# An antibody Fv against a Pseudomonas BON domain

The target is a BON domain-containing protein from the Pseudomonas syringae group.

Target sequence: MGLDNLLVIRSKVDIQDIKRLIEEALARSSELDPTRIRICADGDQVKLEGTVHRWRERKAVEHIAWAVPGVKHVENHLLIT

Starting Fv, with heavy (H:) and light (L:) chains each numbered sequentially: VH: QVQLVQSGGGVVQPGRSLKLSCLASGYSIEDYHMNWVKQRPGRGLEWIGRIKKGSGKTHYNQDFKDRFTISRDKSKNTLYLQMNSLRPEDTAVYYCARLVLNRLSDWGQGTLVTVSS VL: DIQMTQSPSTLSASVGDRVTITCKASENINQFLSWYQQKPGKAPKLLIYGANSLQTGVPSRFSGSGSGTDFTLTISSLQPDDFATYYCGQDSSTSGTFGQGTKVEVK

Predicted starting complex, target first:
Amino acid sequence: MGLDNLLVIRSKVDIQDIKRLIEEALARSSELDPTRIRICADGDQVKLEGTVHRWRERKAVEHIAWAVPGVKHVENHLLIT
Amino acid sequence: QVQLVQSGGGVVQPGRSLKLSCLASGYSIEDYHMNWVKQRPGRGLEWIGRIKKGSGKTHYNQDFKDRFTISRDKSKNTLYLQMNSLRPEDTAVYYCARLVLNRLSDWGQGTLVTVSS
Amino acid sequence: DIQMTQSPSTLSASVGDRVTITCKASENINQFLSWYQQKPGKAPKLLIYGANSLQTGVPSRFSGSGSGTDFTLTISSLQPDDFATYYCGQDSSTSGTFGQGTKVEVK
């Protein structure tokens, strides 16, 4: 298990924390009702999937994701319906 | 640290009213959609309705819309279910639950309501 | 109104069995489906959300799959603690729906 395994273990804990932190921030937001948003985290990379109703909401979700410590990249795949 | 503690159940006669309470701790009641769920003895879960975060607008399963009312009180951090014109088929355990995003992650312990003569 | 149909209604199984429960939504709900476990006298407990995401503290023998209208909950090796009733559910900002439940009981 060398150093690479330690990094993998830390990454998995960080993924759990990053996804959870983003979800908690979305849930607490007074501006959003994100019942159709999915967060996928892969290491320090985040993918946002699902739908929102307005462009402003799409940007707000992305901003929340970027604000979480440890996030290095955000792919925004949210569709506006 | 999130906890939902329910009260207000009991035995009541048909035609009477009852108000159930659900005390939230660990968060402000306005910050999440809050739900009521019915479960008759030996039966499945049935969604009654929800009060939305922020606005406080309510939405109901049509089966309950005319007799049941959901409300909340920010100062007491408490969710309520007002049940009017109770019938024997309203005999059930009633749960409150907090919606986090798109799932009911936190549940109260349930309150038994028995409607009988 | 979205309807959720579970199958089977009742399932007899032994410890160690692989258990599979299905849930069908009446319309496309993408991946926004949850699974709940309920034991007699207890409140439901969230197991899985977003079709395949495990809730904190839930054993890894539980898994979920599917999207659109067809979803599956799998218990890879049934344990004594897993005899319970399982519900699928979906929630939007304005409504919620549960499946009718699947009781997993001792064979």

All structures and binding outcomes here come from computational prediction, and none has been measured in an experiment.

## The light chain along target residues 33 to 38

The first step is L:p.Ser93Tyr, and predicted binding is much weaker. In the starting design L:Ser93, in CDR-L3, hydrogen bonds to Asp33 in a loop of the target. With tyrosine there, the model cannot place the antibody reliably, so there are no new contacts to read. Tyrosine keeps a hydroxyl but carries it on a large ring, and that bulk is the likely problem so close to the loop. The starting sequence remains the working design.

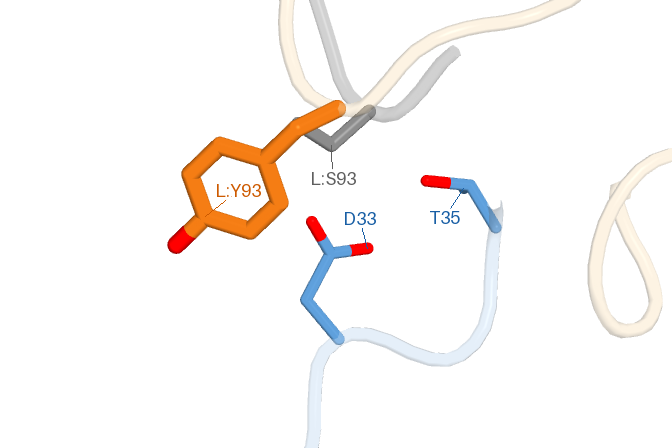
L:p.Ser93Tyr near target Asp33 and Thr35, with the old side chain in gray, the new one in orange and target residues in blue. Each close-up shows one of several predicted models, with close polar atoms joined by dashes; the description keeps to bonds found in a majority of the models.

Next, L:p.Gln31Leu + L:p.Phe32Trp makes predicted binding far weaker. Both positions are in CDR-L1, where L:Gln31 rests against target Arg38 and L:Phe32 lies across Arg36, Ile37 and Arg38. Leucine removes a polar group beside an arginine, and tryptophan needs more room than phenylalanine. Either could be responsible, and no dependable complex emerges to distinguish them. The pair is dropped.

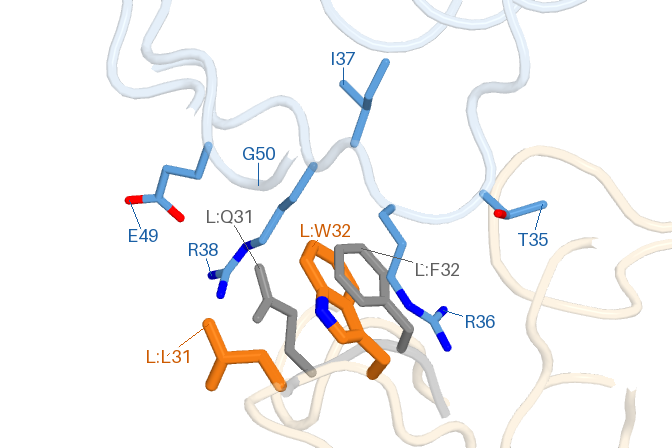
L:p.Gln31Leu + L:p.Phe32Trp, shown with the target stretch from Thr35 to Arg38.

With L:p.Phe32Tyr + L:p.Ser92Trp, predicted binding again falls far below that of the working design. Tyrosine adds only a hydroxyl to the ring covering target residues 36 to 38, whereas tryptophan greatly enlarges a CDR-L3 residue that just grazes Thr35 and Arg36. Crowding is plausible, but the binding mode is uncertain and neither mutation is tested alone. Both are discarded.

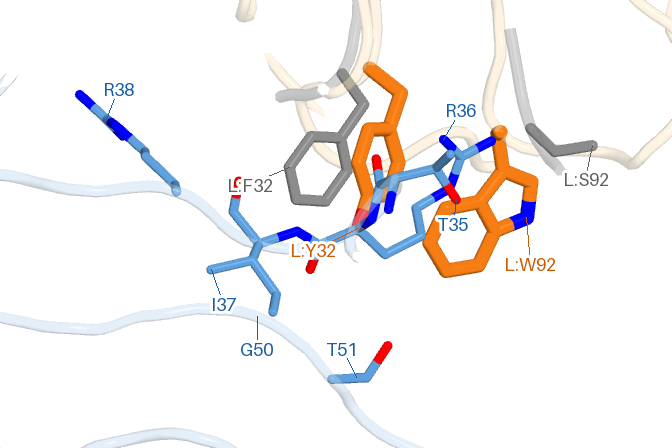
L:p.Phe32Tyr + L:p.Ser92Trp laid onto the earlier design's pose, near target Thr35 to Arg38.

## CDR-H3 and CDR-L3 at Thr35 and Arg36

The step H:p.Asn102Arg + L:p.Asp91Asn leaves predicted binding much weaker. H:Asn102, in CDR-H3, sits against target Thr35 and hydrogen bonds to its backbone, while L:Asp91 bonds to Arg36 through its own backbone. Asparagine could in principle preserve that second bond. Together, however, the mutations add a positive charge and remove a negative one near a target arginine, which may be why the model finds no convincing arrangement. Neither is kept.

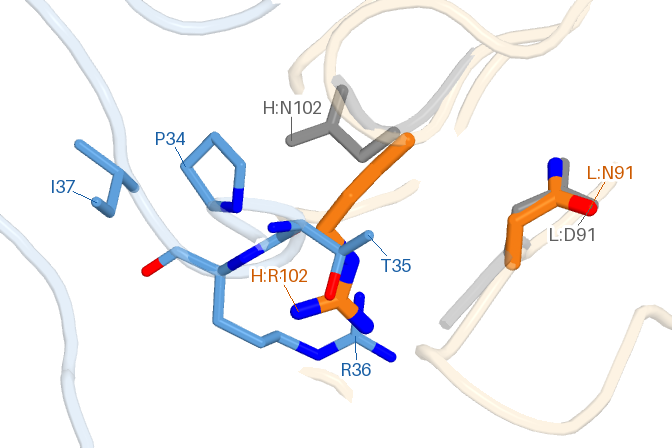
H:p.Asn102Arg + L:p.Asp91Asn laid onto the earlier design's pose, beside target Pro34, Thr35, Arg36 and Ile37.

Predicted binding is also far weaker for L:p.Phe32Trp + L:p.Asp91Trp. Both original residues touch target Arg36, so this puts two large indole rings around the same side chain and takes away a nearby negative charge. The complex is too uncertain to interpret, though overfilling is a reasonable guess. The working design is still the starting one.

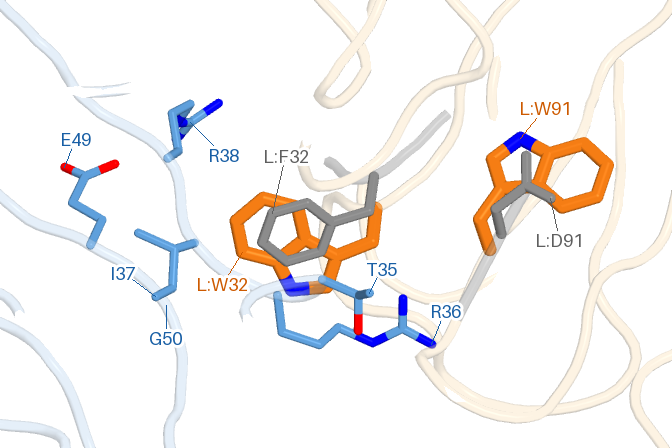
L:p.Phe32Trp + L:p.Asp91Trp, with target Thr35 to Arg38 among the residues drawn.

## CDR-H2, CDR-L2 and their surroundings

Combining H:p.Gly54His + L:p.Asn52Asp gives stronger predicted binding. H:Gly54, in CDR-H2, has no consistent contact with the target, but histidine reaches the end of the target helix, hydrogen bonding to the backbone of Arg28 and leaning on Ser30. In CDR-L2, L:Asn52 only brushes Arg38, and the similarly sized aspartate forms a salt bridge with it.

Nearby, H:Tyr32 gains contact with target Arg28, and H:Lys53 with Ala27 and the backbone of Leu26. L:Tyr49 lets go of Glu23, and L:Ser93 loses its bond to Asp33, so those interactions appear dispensable. Both mutations make chemical sense, and the credit cannot be divided. The pair enters the working design.

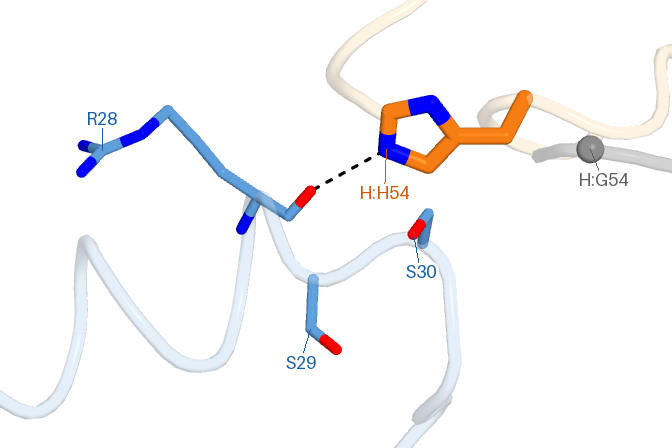
H:p.Gly54His beside target Arg28, Ser29 and Ser30.

After H:p.Lys57Glu, predicted binding is essentially unchanged. Neither lysine nor glutamate at this CDR-H2 position engages the target persistently, which probably explains why reversing the charge matters so little. H:His54 picks up a bond to the backbone of target Ser29, with no evident benefit. The working design keeps its lysine.

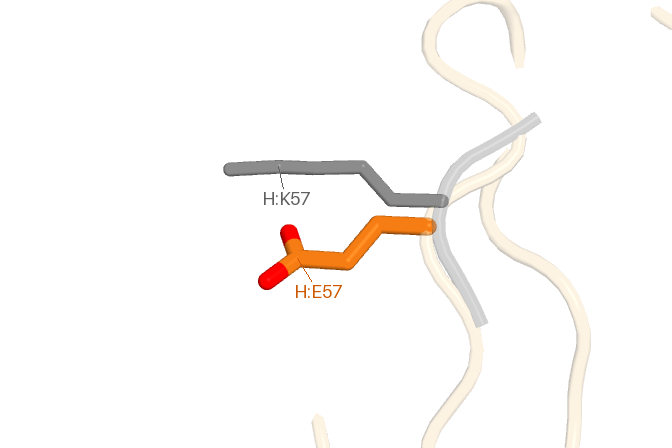
H:p.Lys57Glu, with no target residue close enough to be drawn.

For H:p.Lys53Glu + L:p.Asp52Pro, predicted binding is much weaker. H:Lys53 hydrogen bonds to the backbone of target Leu26, Ala27, Ser29 and Leu32, where the helix gives way to a loop. Such sites expose carbonyl oxygens, which suit a lysine's ammonium group and would repel glutamate. Proline, meanwhile, cannot make the salt bridge from L:Asp52 to Arg38. Either loss could account for the lack of a well-defined complex, and the step is set aside.

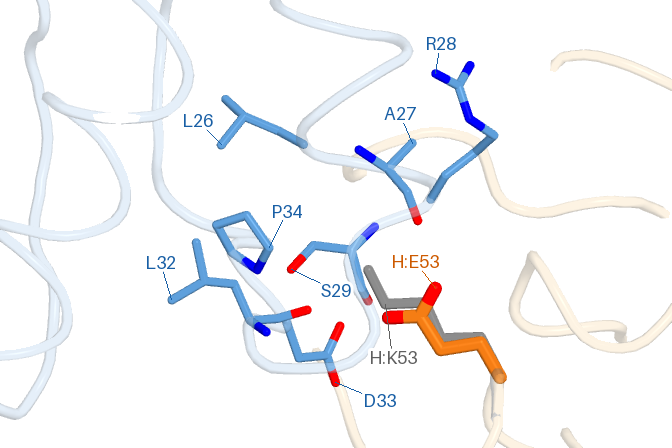
H:p.Lys53Glu laid onto the earlier design's pose, among target Leu26 to Ser29 and Leu32 to Pro34.

## CDR-H1 and the light-chain loops near Arg36

The pair H:p.Tyr32Asn + L:p.Ser92Arg sharply weakens predicted binding. H:Tyr32, in CDR-H1, lies against Ala27 and Arg28 of the target helix, a surface that asparagine is probably too small to cover. At L:Ser92, arginine brings bulk and positive charge close to target Arg36. The model settles on no trustworthy placement, so the blame stays unassigned and both original residues remain.

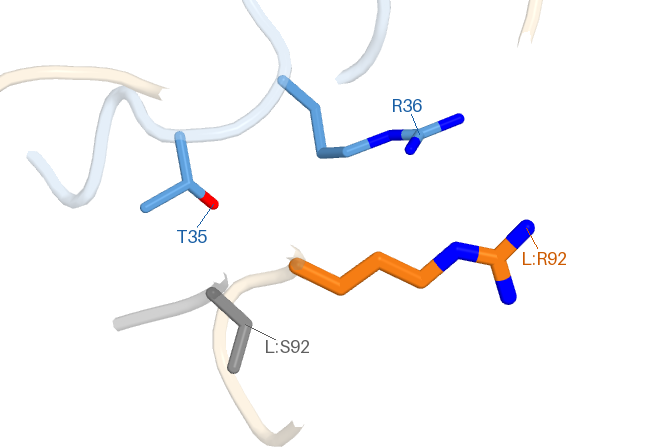
L:p.Ser92Arg next to target Thr35 and Arg36.

The single mutation L:p.Asn30Asp makes predicted binding stronger. The asparagine, in CDR-L1, has no lasting contact with the target, whereas aspartate forms a salt bridge with Arg36. That arginine gives up its hydrogen bonds to L:Gln90 and the backbone of L:Asp91, so a charged partner appears to be worth more to it than those neutral ones. The aspartate is carried forward, and target Arg36 and Arg38 now each have an acidic partner.

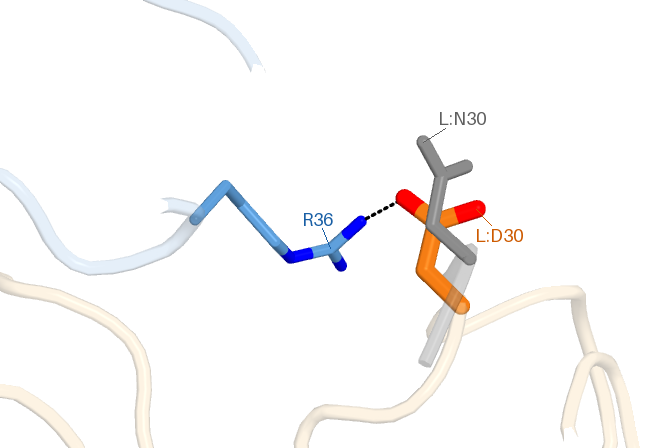
L:p.Asn30Asp with target Arg36.

## CDR-H3 and the neighboring light-chain loops

On its own, H:p.Asn102Thr makes predicted binding much weaker. Threonine still sits against target Thr35, but the hydrogen bond from asparagine to the Thr35 backbone is gone. The shorter, branched side chain presumably cannot reach it, and in this background nothing appears to compensate. The working design retains H:Asn102.

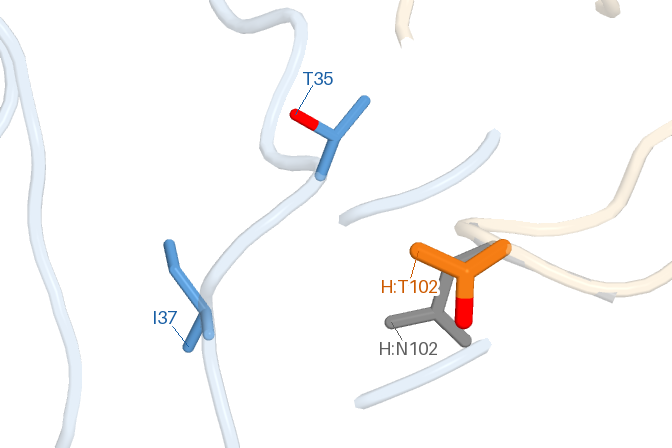
H:p.Asn102Thr near target Thr35 and Ile37.

A large drop in predicted binding follows L:p.Asp30Ile + L:p.Gln31Glu. Isoleucine abandons the salt bridge to target Arg36 and only skims Thr51. Glutamate might seem a natural partner for Arg38, yet it forms no salt bridge and makes less contact than glutamine does. The lost aspartate is the obvious suspect, given its earlier effect, although this pair cannot prove it. Neither mutation is retained.

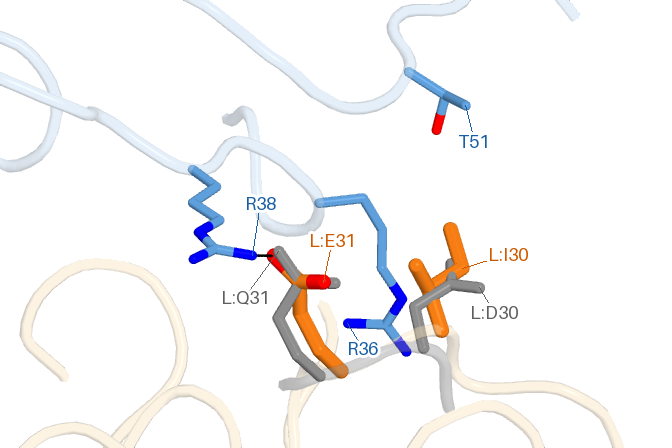
L:p.Asp30Ile + L:p.Gln31Glu with target Arg36, Arg38 and Thr51.

With H:p.Asn102Met + H:p.Arg103Asp, predicted binding is far weaker. Methionine loses the bond to the target Thr35 backbone and makes only glancing contact with residues 35 to 37. H:Arg103 has a salt bridge to Glu23 on the target helix, while aspartate, carrying the same charge as Glu23, makes no stable contact. L:Gln31 also comes away from Arg38. H:Tyr32 gains hydrogen bonds to Arg28 and the Glu24 backbone, and H:Arg98 pairs with Glu24, but these evidently do not make up the loss. The working design stands.

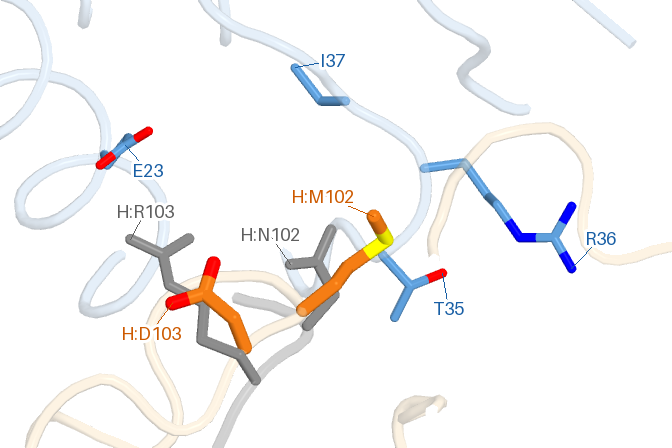
H:p.Asn102Met + H:p.Arg103Asp, with target Glu23, Thr35, Arg36 and Ile37.

The combination H:p.Asn102Thr + L:p.Gly50Pro yields stronger predicted binding. As before, threonine touches target Thr35 without bonding to its backbone. In CDR-L2, glycine offers the target no regular contact, while the proline ring settles against Arg38 and may also stiffen the loop. H:Tyr32 gains contact with Glu24 and hydrogen bonds to its backbone and to Arg28. H:Leu101 leaves Pro34, and L:Gln31 leaves Arg38.

Because the threonine alone is strongly unfavorable in the same working design, the proline is what turns the prediction around. Proline is never tested with H:Asn102, so whether threonine contributes anything remains open. Both mutations are carried forward.

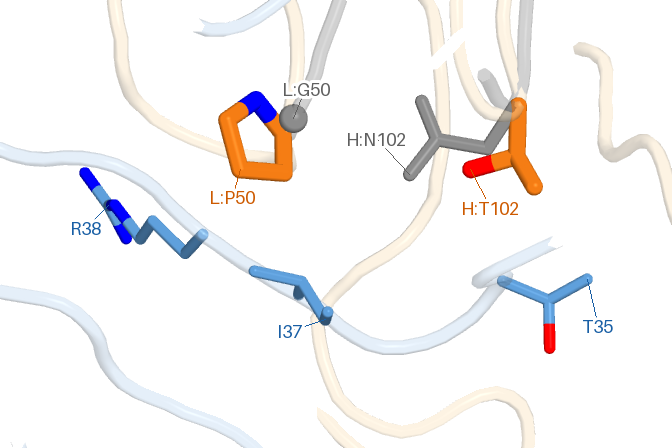
H:p.Asn102Thr + L:p.Gly50Pro alongside target Thr35, Ile37 and Arg38.

Predicted binding is stronger with H:p.Arg103Lys + L:p.Ser93Ala. Lysine preserves the salt bridge to target Glu23, and alanine, like the serine it replaces, only lightly touches Asp33 and Thr35. The contacts do not explain the gain, and it cannot be assigned to either mutation. The result does fit the idea that size matters more than a hydroxyl at L:Ser93. Both join the working design.

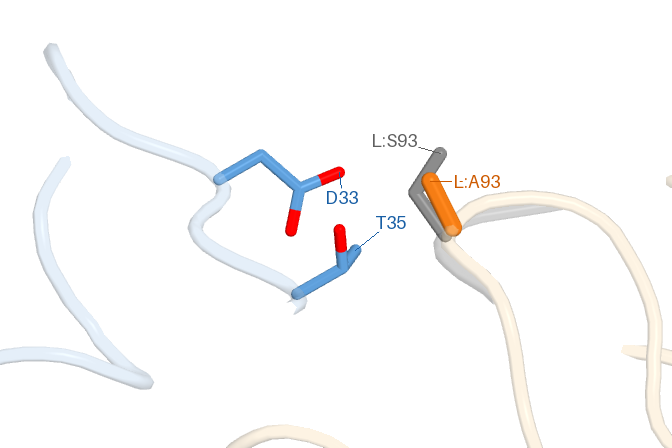
L:p.Ser93Ala beside target Asp33 and Thr35.

## The resulting complex

The best design of the run carries H:p.Gly54His + H:p.Asn102Thr + H:p.Arg103Lys + L:p.Asn30Asp + L:p.Gly50Pro + L:p.Asn52Asp + L:p.Ser93Ala. Its predicted binding is much stronger than that of the starting design, and its interface is modelled with confidence.

Final sequence: VH: QVQLVQSGGGVVQPGRSLKLSCLASGYSIEDYHMNWVKQRPGRGLEWIGRIKKHSGKTHYNQDFKDRFTISRDKSKNTLYLQMNSLRPEDTAVYYCARLVLTKLSDWGQGTLVTVSS VL: DIQMTQSPSTLSASVGDRVTITCKASENIDQFLSWYQQKPGKAPKLLIYPADSLQTGVPSRFSGSGSGTDFTLTISSLQPDDFATYYCGQDSATSGTFGQGTKVEVK

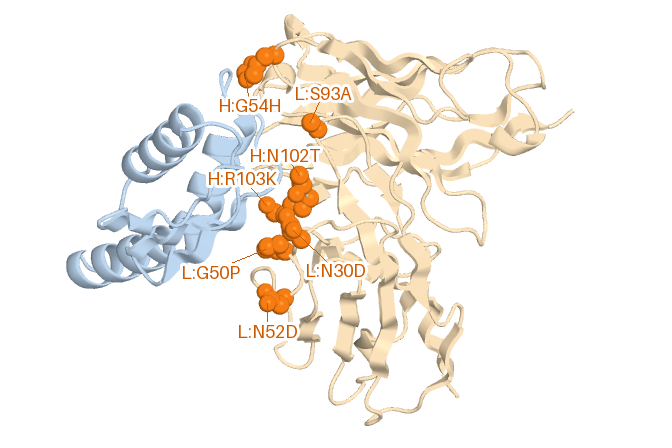
The whole final complex, with the target in pale blue, the binder in pale orange and side chains that differ from the start as orange spheres.

## What this target wants from a binder

The predictions favor matching charges on both sides of the site. The target's Arg36 and Arg38 take short acidic partners, L:Asp30 and L:Asp52, with L:Phe32 across residues 36 to 38 and L:Pro50 and L:Gln31 against Arg38. Its acidic residues take basic ones: H:Lys103 for Glu23, H:Arg98 for Glu24, and H:Lys52 and H:Lys53 for Asp33, which also hydrogen bonds to H:His33.

Around Ala27, the modelled helix is covered by the aromatic H:Tyr32 and the aliphatic H:Val100 and H:Leu101. The backbone at its end suits hydrogen-bond donors such as H:Lys53 and H:His54, and L:Ser53 adds a bond to target Lys19. Opposite Thr35, asparagine is favored over threonine at heavy-chain position 102 when L:Pro50 is absent.

The predictions argue against bulky residues at light-chain positions 91 to 93, enlarging L:Phe32, shrinking H:Tyr32, removing the aspartates that face the target's arginines, and placing acids at heavy-chain positions 53 or 103. Most of these warnings come from paired mutations, so they are less certain for any single position. The favored additions are compact side chains that bring a complementary charge, a hydrogen bond or a close-fitting ring to positions that previously made little contact.